Interface replacements in a nanobody against an iron-sulfur cluster assembly accessory protein

The starting design was a 112-residue nanobody that used all three CDRs to sit against an iron-sulfur cluster assembly accessory protein from Bacteroidales. The structures here are computer models, and the binding outcomes are predictions drawn from them.

Target sequence: MKLSEKAKKELTRVLDETGENANGIRIYNSQGCCGTSIQMDVASHAENGETAINIDGIDFYIENVLIETLTDVTLDHNGFGFLMNGLKKESGGCCC

Starting nanobody: EVQLVESGGGLVQAGGSLRLSCVASGIPIENKVLAWYRQPPGNERDWVATIVLKNTEYADSVKGRFTVSRDNAKNTLYLQMNSLEPEDTATYYCWDYFTGIWGQGTLVTVSS

Computed backbone of the complex, before any changes:
């Protein structure tokens, strides 16, 4: 996974605002019927089933099942929300 | 599906208090970055407050008068507004930073 400059700036800003209660971003799969609903929140450590990865100075705690899915993804920000560019739609098919 | 629904708005006299609620569905709010914004009539939306974990931040214009909090059991974000002034008149929105999702807003009118 790669970060755009916009995404890096936004994540750095939000982590600074946590006031040291978090040091990284968790990426996890949320329950969806016909696809992966990938969610993000703030975190301080990797949980069981997660891998810690540092990207451009930002720590990520990524669910192991998502590592391959996110390999070719660029995390971007369009001013209104985060985007995962390069996410394969076929891997998010109709079977949850 | 992620949805945010604001409530608690209404008409209140200057010096009064009001508590707004934002009920989230589809995601737990505990570790989310959530904010309150407001849009005064005829103006652009302005940031009011942000909460992430135990940390809160406030715009200077509301600092000391407004308090943001959340109830993880009810999956609800609150904005307690005290010492209201006519300049606080606006539609108030809650917002999820990571998804970029806005609620539909709740109108607060402060009269003198």
């Amino acid at each position: 996974m790669k970060l755009s400059e916009k995404a890096k700036k936004e994540l750095t800003r939000v982590l600074d605002e946590t006031g040291e209660n978090a040091n990284g971003i968790r990426i996890y799969n949320s329950q969806g019927c016909c696809g992966t609903s990938i969610q993000m929140d703030v975190a301080s450590h990797a949980e069981n089933g997660e891998t810690a990865i540092n990207i451009d100075g930002i720590d990520f705690y990524i669910e192991n099942v998502l590592i391959e899915t996110l390999t070719d993804v660029t995390l971007d920000h369009n001013g209104f929300g985060f985007l995962m560019n390069g996410l394969k739609k076929e891997s998010g098919g109709c079977c949850c | 599906e992620v949805q945010l629904v604001e409530s608690g708005g209404g008409l209140v006299q200057a010096g009064g208090s009001l508590r707004l609620s934002c009920v989230a569905s589809g995601i737990p709010i505990e570790n989310k970055v959530l904010a309150w914004y407001r849009q005064p009539p005829g103006n652009e939306r302005d940031w009011v407050a942000t909460i992430v974990l135990k940390n809160t931040e406030y715009a200077d214009s509301v600092k000391g008068r407004f308090t943001v909090s959340r109830d993880n059991a009810k999956n609800t974000l609150y904005l307690q507004m005290n010492s209201l002034e006519p300049e606080d008149t606006a539609t108030y929105y809650c917002w999820d930073y990571f998804t970029g999702i806005w609620g539909q807003g709740t109108l607060v009118t402060v009269s003198s």

Numbering is sequential along each chain, not by an antibody scheme. In CDR1, Asn31 paired backbone to backbone with target Val42, while Lys32 hydrogen-bonded to target Gln39 and the Met40 backbone. In CDR2, Val52, Leu53 and Asn55 gathered around target Thr18, Asn21 and Val42. In CDR3, Tyr97 reached target Glu10, Val14 and Phe82, and Phe98 nestled against target Ile25, Met40, Asp41, Val42 and Phe82. This was the first baseline, meaning the best design so far, on which each new one was built.

1. Consider Gly100Pro, which left predicted binding about the same. This CDR3 glycine had no steady contact, and proline only grazed target Gly81, Phe82 and Leu83. Binder Trp95 picked up target Phe80, but binder Lys32 lost its packing on target Asp41, perhaps an even trade. The baseline stayed.

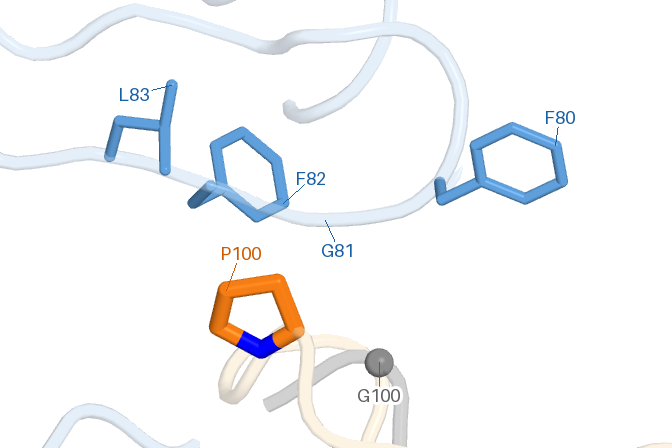
Gly100Pro near target Gly81, Phe82 and Leu83, with the old side chain gray, the new one orange and target residues blue. Dashes in these pictures mark polar contacts in a single prediction; the description keeps to bonds found in a majority of the models.

2. Put simply, Asn55Tyr was predicted to make the binder stick about as before. The CDR2 asparagine had hydrogen-bonded to the backbone of target Thr18. Tyrosine instead lay against target Thr18 and Asn21 and bonded to the latter, apparently a comparable arrangement. It was not kept.

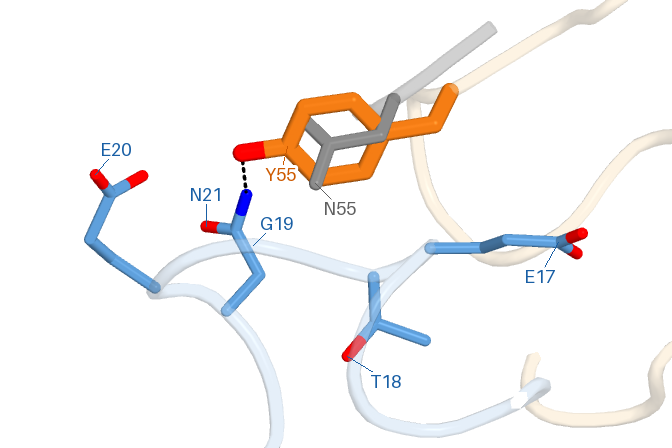
Asn55Tyr beside target Thr18 and Asn21.

3. The short version for Ile27Leu/Phe98His: much worse predicted binding. No reliable pose emerged. Ile27 in CDR1 had only brushed target Gln39, whereas Phe98 had covered a largely hydrophobic target patch including Ile25, Met40 and Phe82. A more polar histidine plausibly suited that patch poorly, though neither replacement was tested alone. Both were dropped.

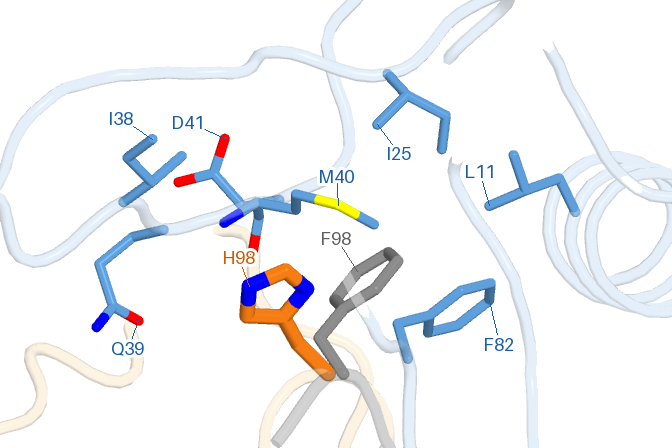
Phe98His, overlaid on the earlier design's pose, among target Ile25, Met40 and Phe82.

4. With Gly26Phe/Val33Tyr, the modelled association improved. Both CDR1 positions had barely reached the target. Phe26 now rested on target Gly32 and used its backbone to bond to target Ser30. Tyr33 leaned on target Val14 and Glu17 and hydrogen-bonded to Arg13 and Glu17, its ring and hydroxyl matching a partly greasy, partly charged helix face. Either replacement could have driven the gain, and the pair became the baseline.

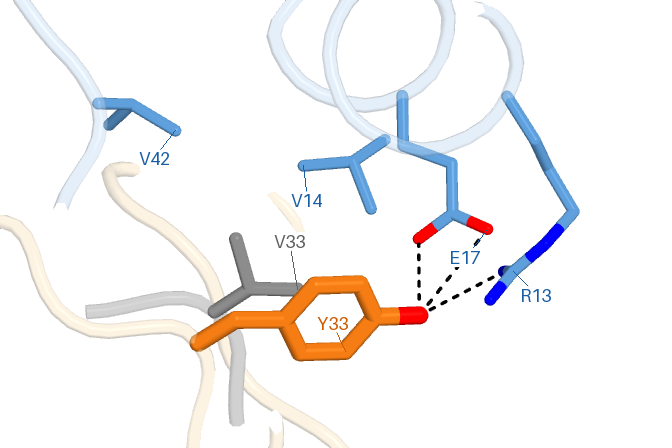
Val33Tyr against target Arg13, Val14 and Glu17.

5. Consider Lys32Arg, which improved predicted binding. Arginine kept lysine's hydrogen bonds to target Gln39 and the Met40 backbone and added one to target Tyr28, probably because its guanidinium group can serve several partners at once. Binder Pro28 also settled against that tyrosine, although binder Phe98 lost touch with target Val42. Arg32 joined the baseline.

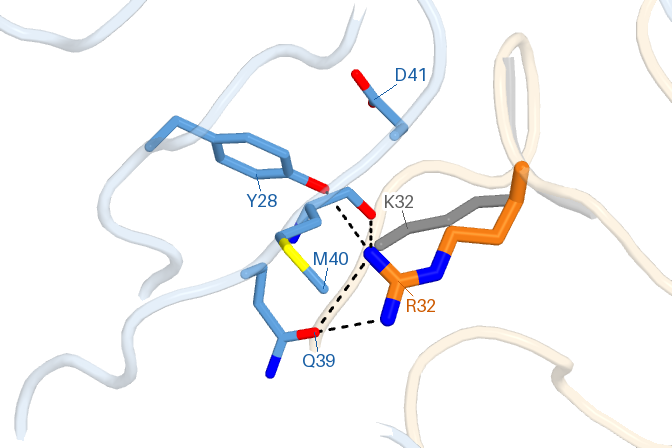
Lys32Arg with target Tyr28, Gln39 and Met40.

6. Put simply, Asn55Thr left the predicted grip about as tight as before. In this baseline, asparagine bonded to the backbone of target Glu17 and Thr18 and packed against Thr18. Threonine retained only the Glu17 bond, while binder Tyr33 regained one to target Arg13, a contact that came and went between models. The baseline was unchanged.

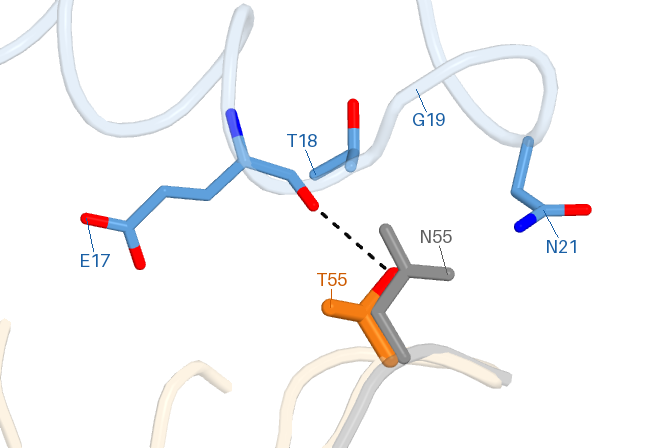
Asn55Thr next to target Glu17 and Thr18.

7. The short version for Arg32Phe: far weaker predicted binding. The model could not place the binder with confidence. A phenyl ring can donate none of arginine's hydrogen bonds to target Tyr28, Gln39 and the Met40 backbone, so this spot probably needed a long, polar donor. Arg32 stayed.

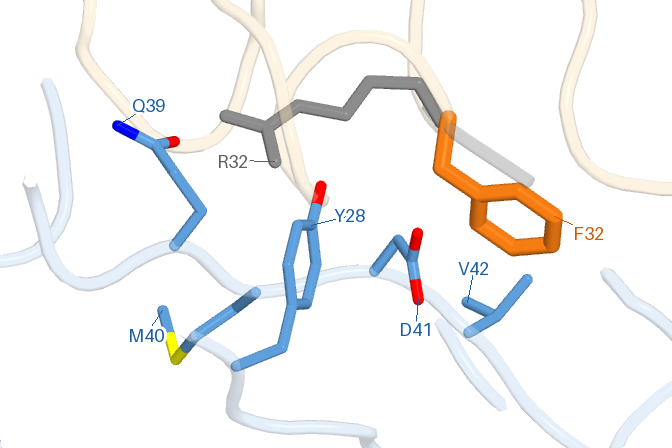
Arg32Phe, superimposed on the earlier design's pose, near target Tyr28, Gln39 and Met40.

8. With Tyr33Glu/Asn55His, the computed association seemed to hold. Glu33 still touched target Val14 and formed a salt bridge with Arg13, but it sat near the like-charged target Glu17, as did binder Glu57. His55 traded backbone bonds for packing against that glutamate, and binder Tyr97 gained contact with target Arg13. Attraction and repulsion may have cancelled. Neither replacement was kept.

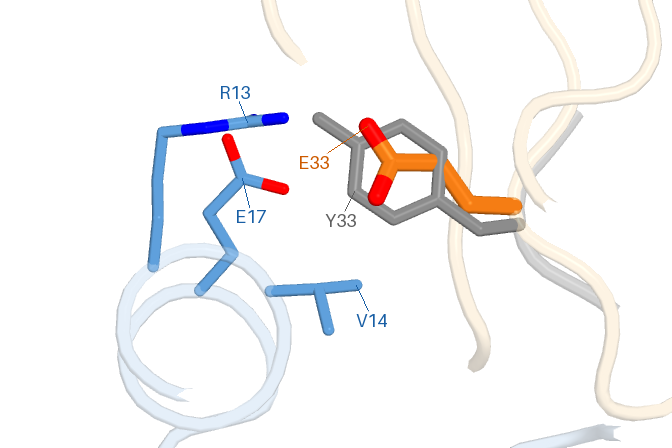
Tyr33Glu by target Arg13, Val14 and Glu17.

9. Consider Asn55Thr/Glu57Asn/Gly100Ala, which strengthened predicted binding. Thr55 bonded to the backbone of target Glu17 and packed against that residue, as binder Val52 now did too. Asn57 came just within reach of it, and Ala100, like glycine, only skimmed target Phe80 and Gly81. Binder Phe98 recovered target Val42 but lost a backbone bond to Phe82. Since Asn55Thr alone had been neutral, removing a negative charge near target Glu17 was a plausible but unisolated cause. All three were carried forward.

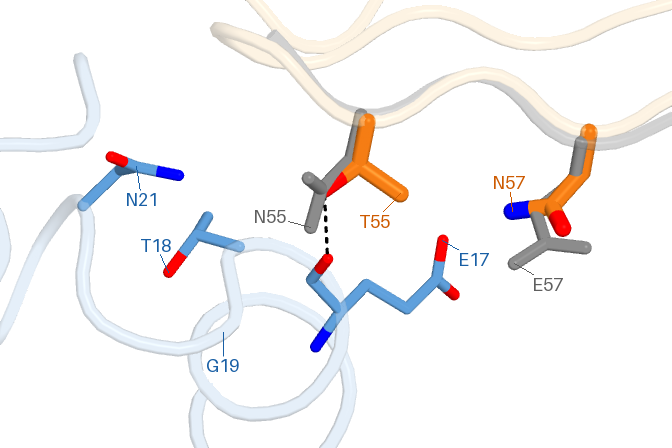
Asn55Thr/Glu57Asn around target Glu17 and Thr18.

10. Put simply, Ile27Leu/Tyr33Phe/Thr55Asn made the modelled binder stick far less tightly. Leu27 had a looser hold on target Gln39, and Asn55 kept the backbone bond to target Glu17 without the packing. Phe33 still covered target Val14 and Glu17 but lacked the hydroxyl that had bonded to Arg13 and Glu17. That loss may have mattered, though Ile27Leu had also appeared in design 3 and could share the blame. The baseline stood.

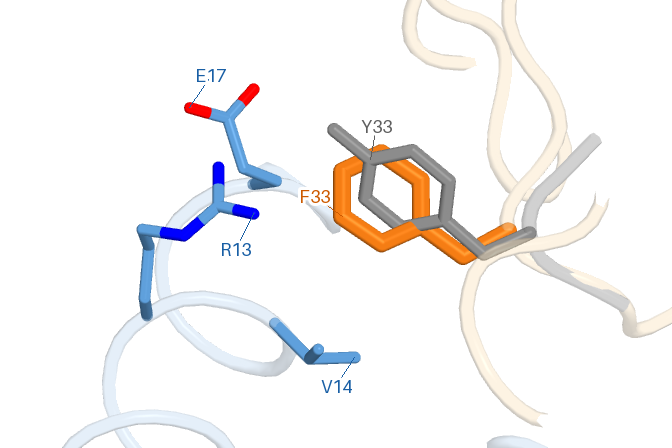
Tyr33Phe facing target Arg13, Val14 and Glu17.

11. The short version for Leu53Tyr/Thr55Gly/Tyr97Ser: a steep drop in predicted binding. No trustworthy pose was found. Leu53 had fitted against target Thr18, Asn21, Ala22 and Val42, where tyrosine might have been too bulky. Glycine removed the side chain beside target Glu17, and serine was probably too short to cover target Val14 and Phe82. The effects could not be separated, and all were discarded.

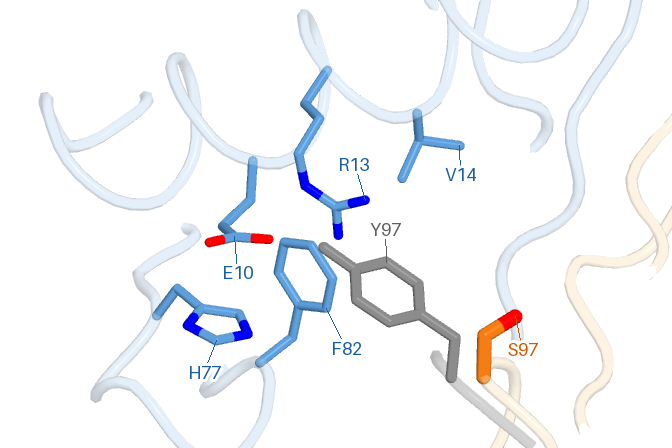
Tyr97Ser, laid onto the earlier design's pose, near target Glu10, Arg13, Val14 and Phe82.

12. With Pro28His/Tyr33Trp, the predicted association deteriorated sharply. His28 in CDR1 gave up proline's contact with target Tyr28. Trp33 packed along the helix and bonded to target Glu17, but no longer to Arg13. Hydrogen bonds from binder Arg32 to target Tyr28 and from binder Tyr97 to target Glu10 also vanished, suggesting that the larger side chains had shifted the fit. Neither was adopted.

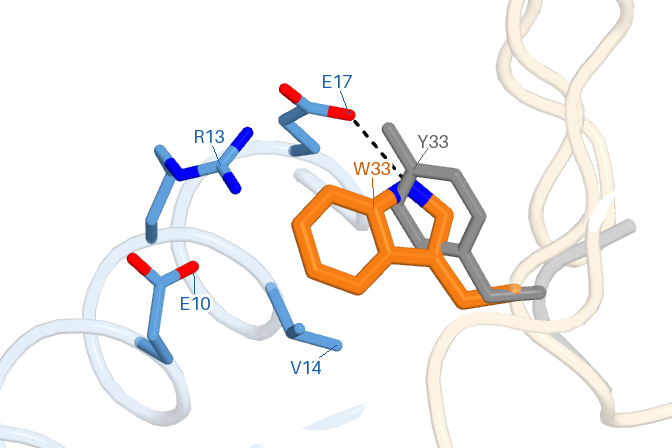
Tyr33Trp along target Arg13, Val14 and Glu17.

13. Consider Pro28Val/Tyr97Leu, which left modelled binding roughly level. Val28 made no steady contact, and Leu97 lost tyrosine's hydrogen bonds to target Glu10 and Arg13 while still packing on Val14 and Phe82. Hydrophobic coverage appeared sufficient, at least in this pairing. The baseline remained.

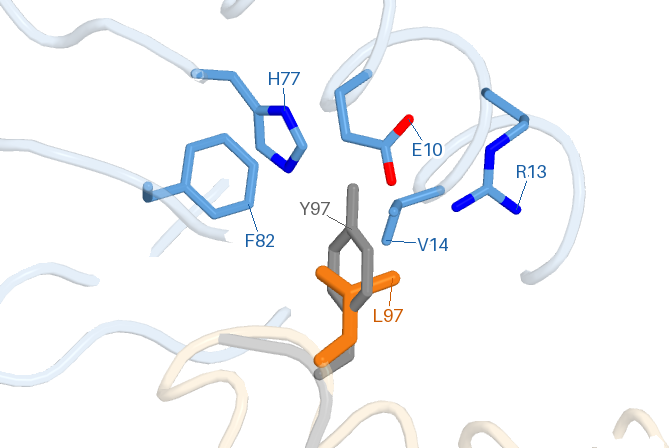
Tyr97Leu near target Glu10, Val14 and Phe82.

14. Put simply, Tyr97Phe was predicted to make the binder stick less tightly. Phenylalanine kept the packing on target Val14 and Phe82 and lost the bonds to Glu10 and Arg13. Leucine had lost the same bonds without a net penalty, albeit alongside Pro28Val, so the contacts did not fully explain the difference. Tyr97 was retained.

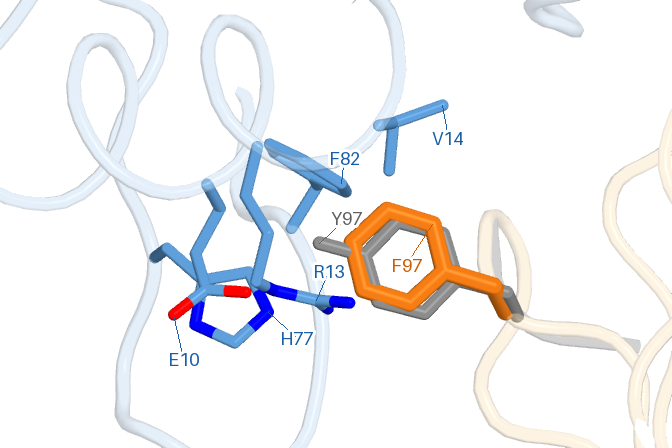
Tyr97Phe beside target Glu10, Arg13, Val14 and Phe82.

15. The short version for Tyr33Asn: much poorer predicted binding. The binder no longer had a dependable pose. Asparagine was probably too short to cover target Val14 while reaching Arg13 and Glu17, and it lacked the charge that had let glutamate form a salt bridge. Tyr33 stayed.

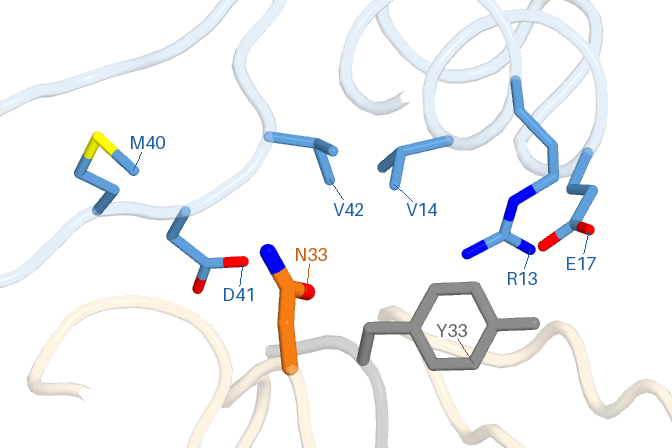
Tyr33Asn, placed on the earlier design's pose, near target Arg13, Val14 and Glu17.

16. With Thr99Ser, the predicted association improved. This CDR3 position only grazed target Gln39 both before and after losing a methyl group, so the contacts offered no explanation. Ser99 entered the baseline.

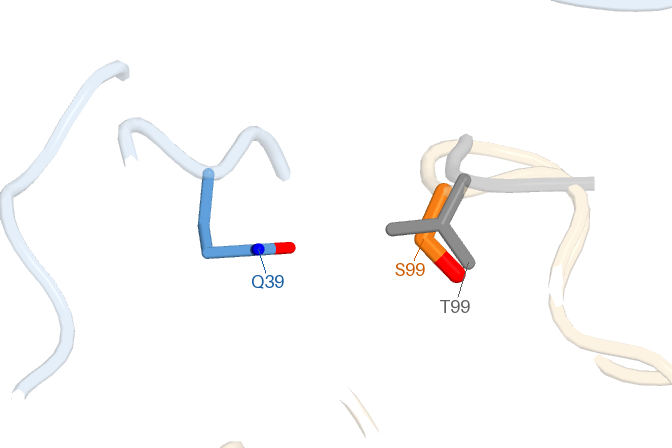
Thr99Ser near target Gln39.

Design 16 was the best overall, with a confidently modelled interface and far better predicted binding than the start. It carried Gly26Phe/Lys32Arg/Val33Tyr/Asn55Thr/Glu57Asn/Thr99Ser/Gly100Ala.

Final nanobody: EVQLVESGGGLVQAGGSLRLSCVASFIPIENRYLAWYRQPPGNERDWVATIVLKTTNYADSVKGRFTVSRDNAKNTLYLQMNSLEPEDTATYYCWDYFSAIWGQGTLVTVSS

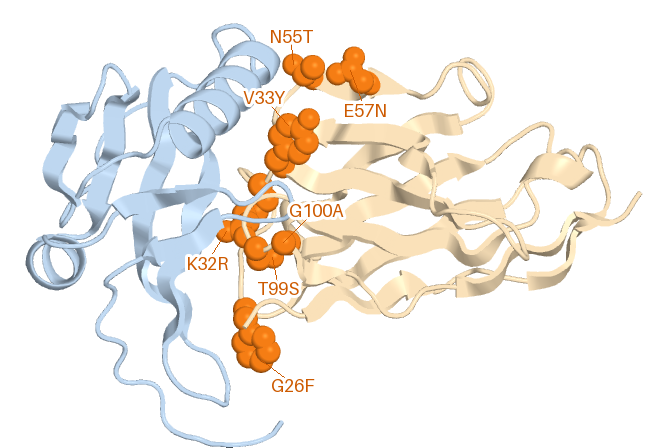
The whole final complex, with the target pale blue, the binder pale orange and side chains that differ from the start as orange spheres.

For this target, the predictions favored hydrophobic coverage bordered by well-placed hydrogen bonds. Binder Phe98 covered the target patch around Ile25, Met40 and Phe82, Val52 and Leu53 packed by target Thr18 and Val42, and Asn31 supplied backbone pairing. Binder position 32 favored a long donor, best of all arginine, for target Tyr28, Gln39 and Met40. Position 33 did best with tyrosine spanning target Arg13, Val14 and Glu17, a replacement that arrived together with Phe26. Position 97 favored tyrosine over target Val14 and Phe82, with leucine a possible alternative. Position 55 tolerated varied side chains, and the best design had a neutral residue at 57 and small ones at 99 and 100.

The clearest things to avoid in the models were phenylalanine at binder position 32 or 97 and asparagine at 33. Histidine at 28 or 98, leucine at 27, phenylalanine or tryptophan at 33, and the Leu53Tyr/Thr55Gly/Tyr97Ser set were also suspect, but only as parts of combinations.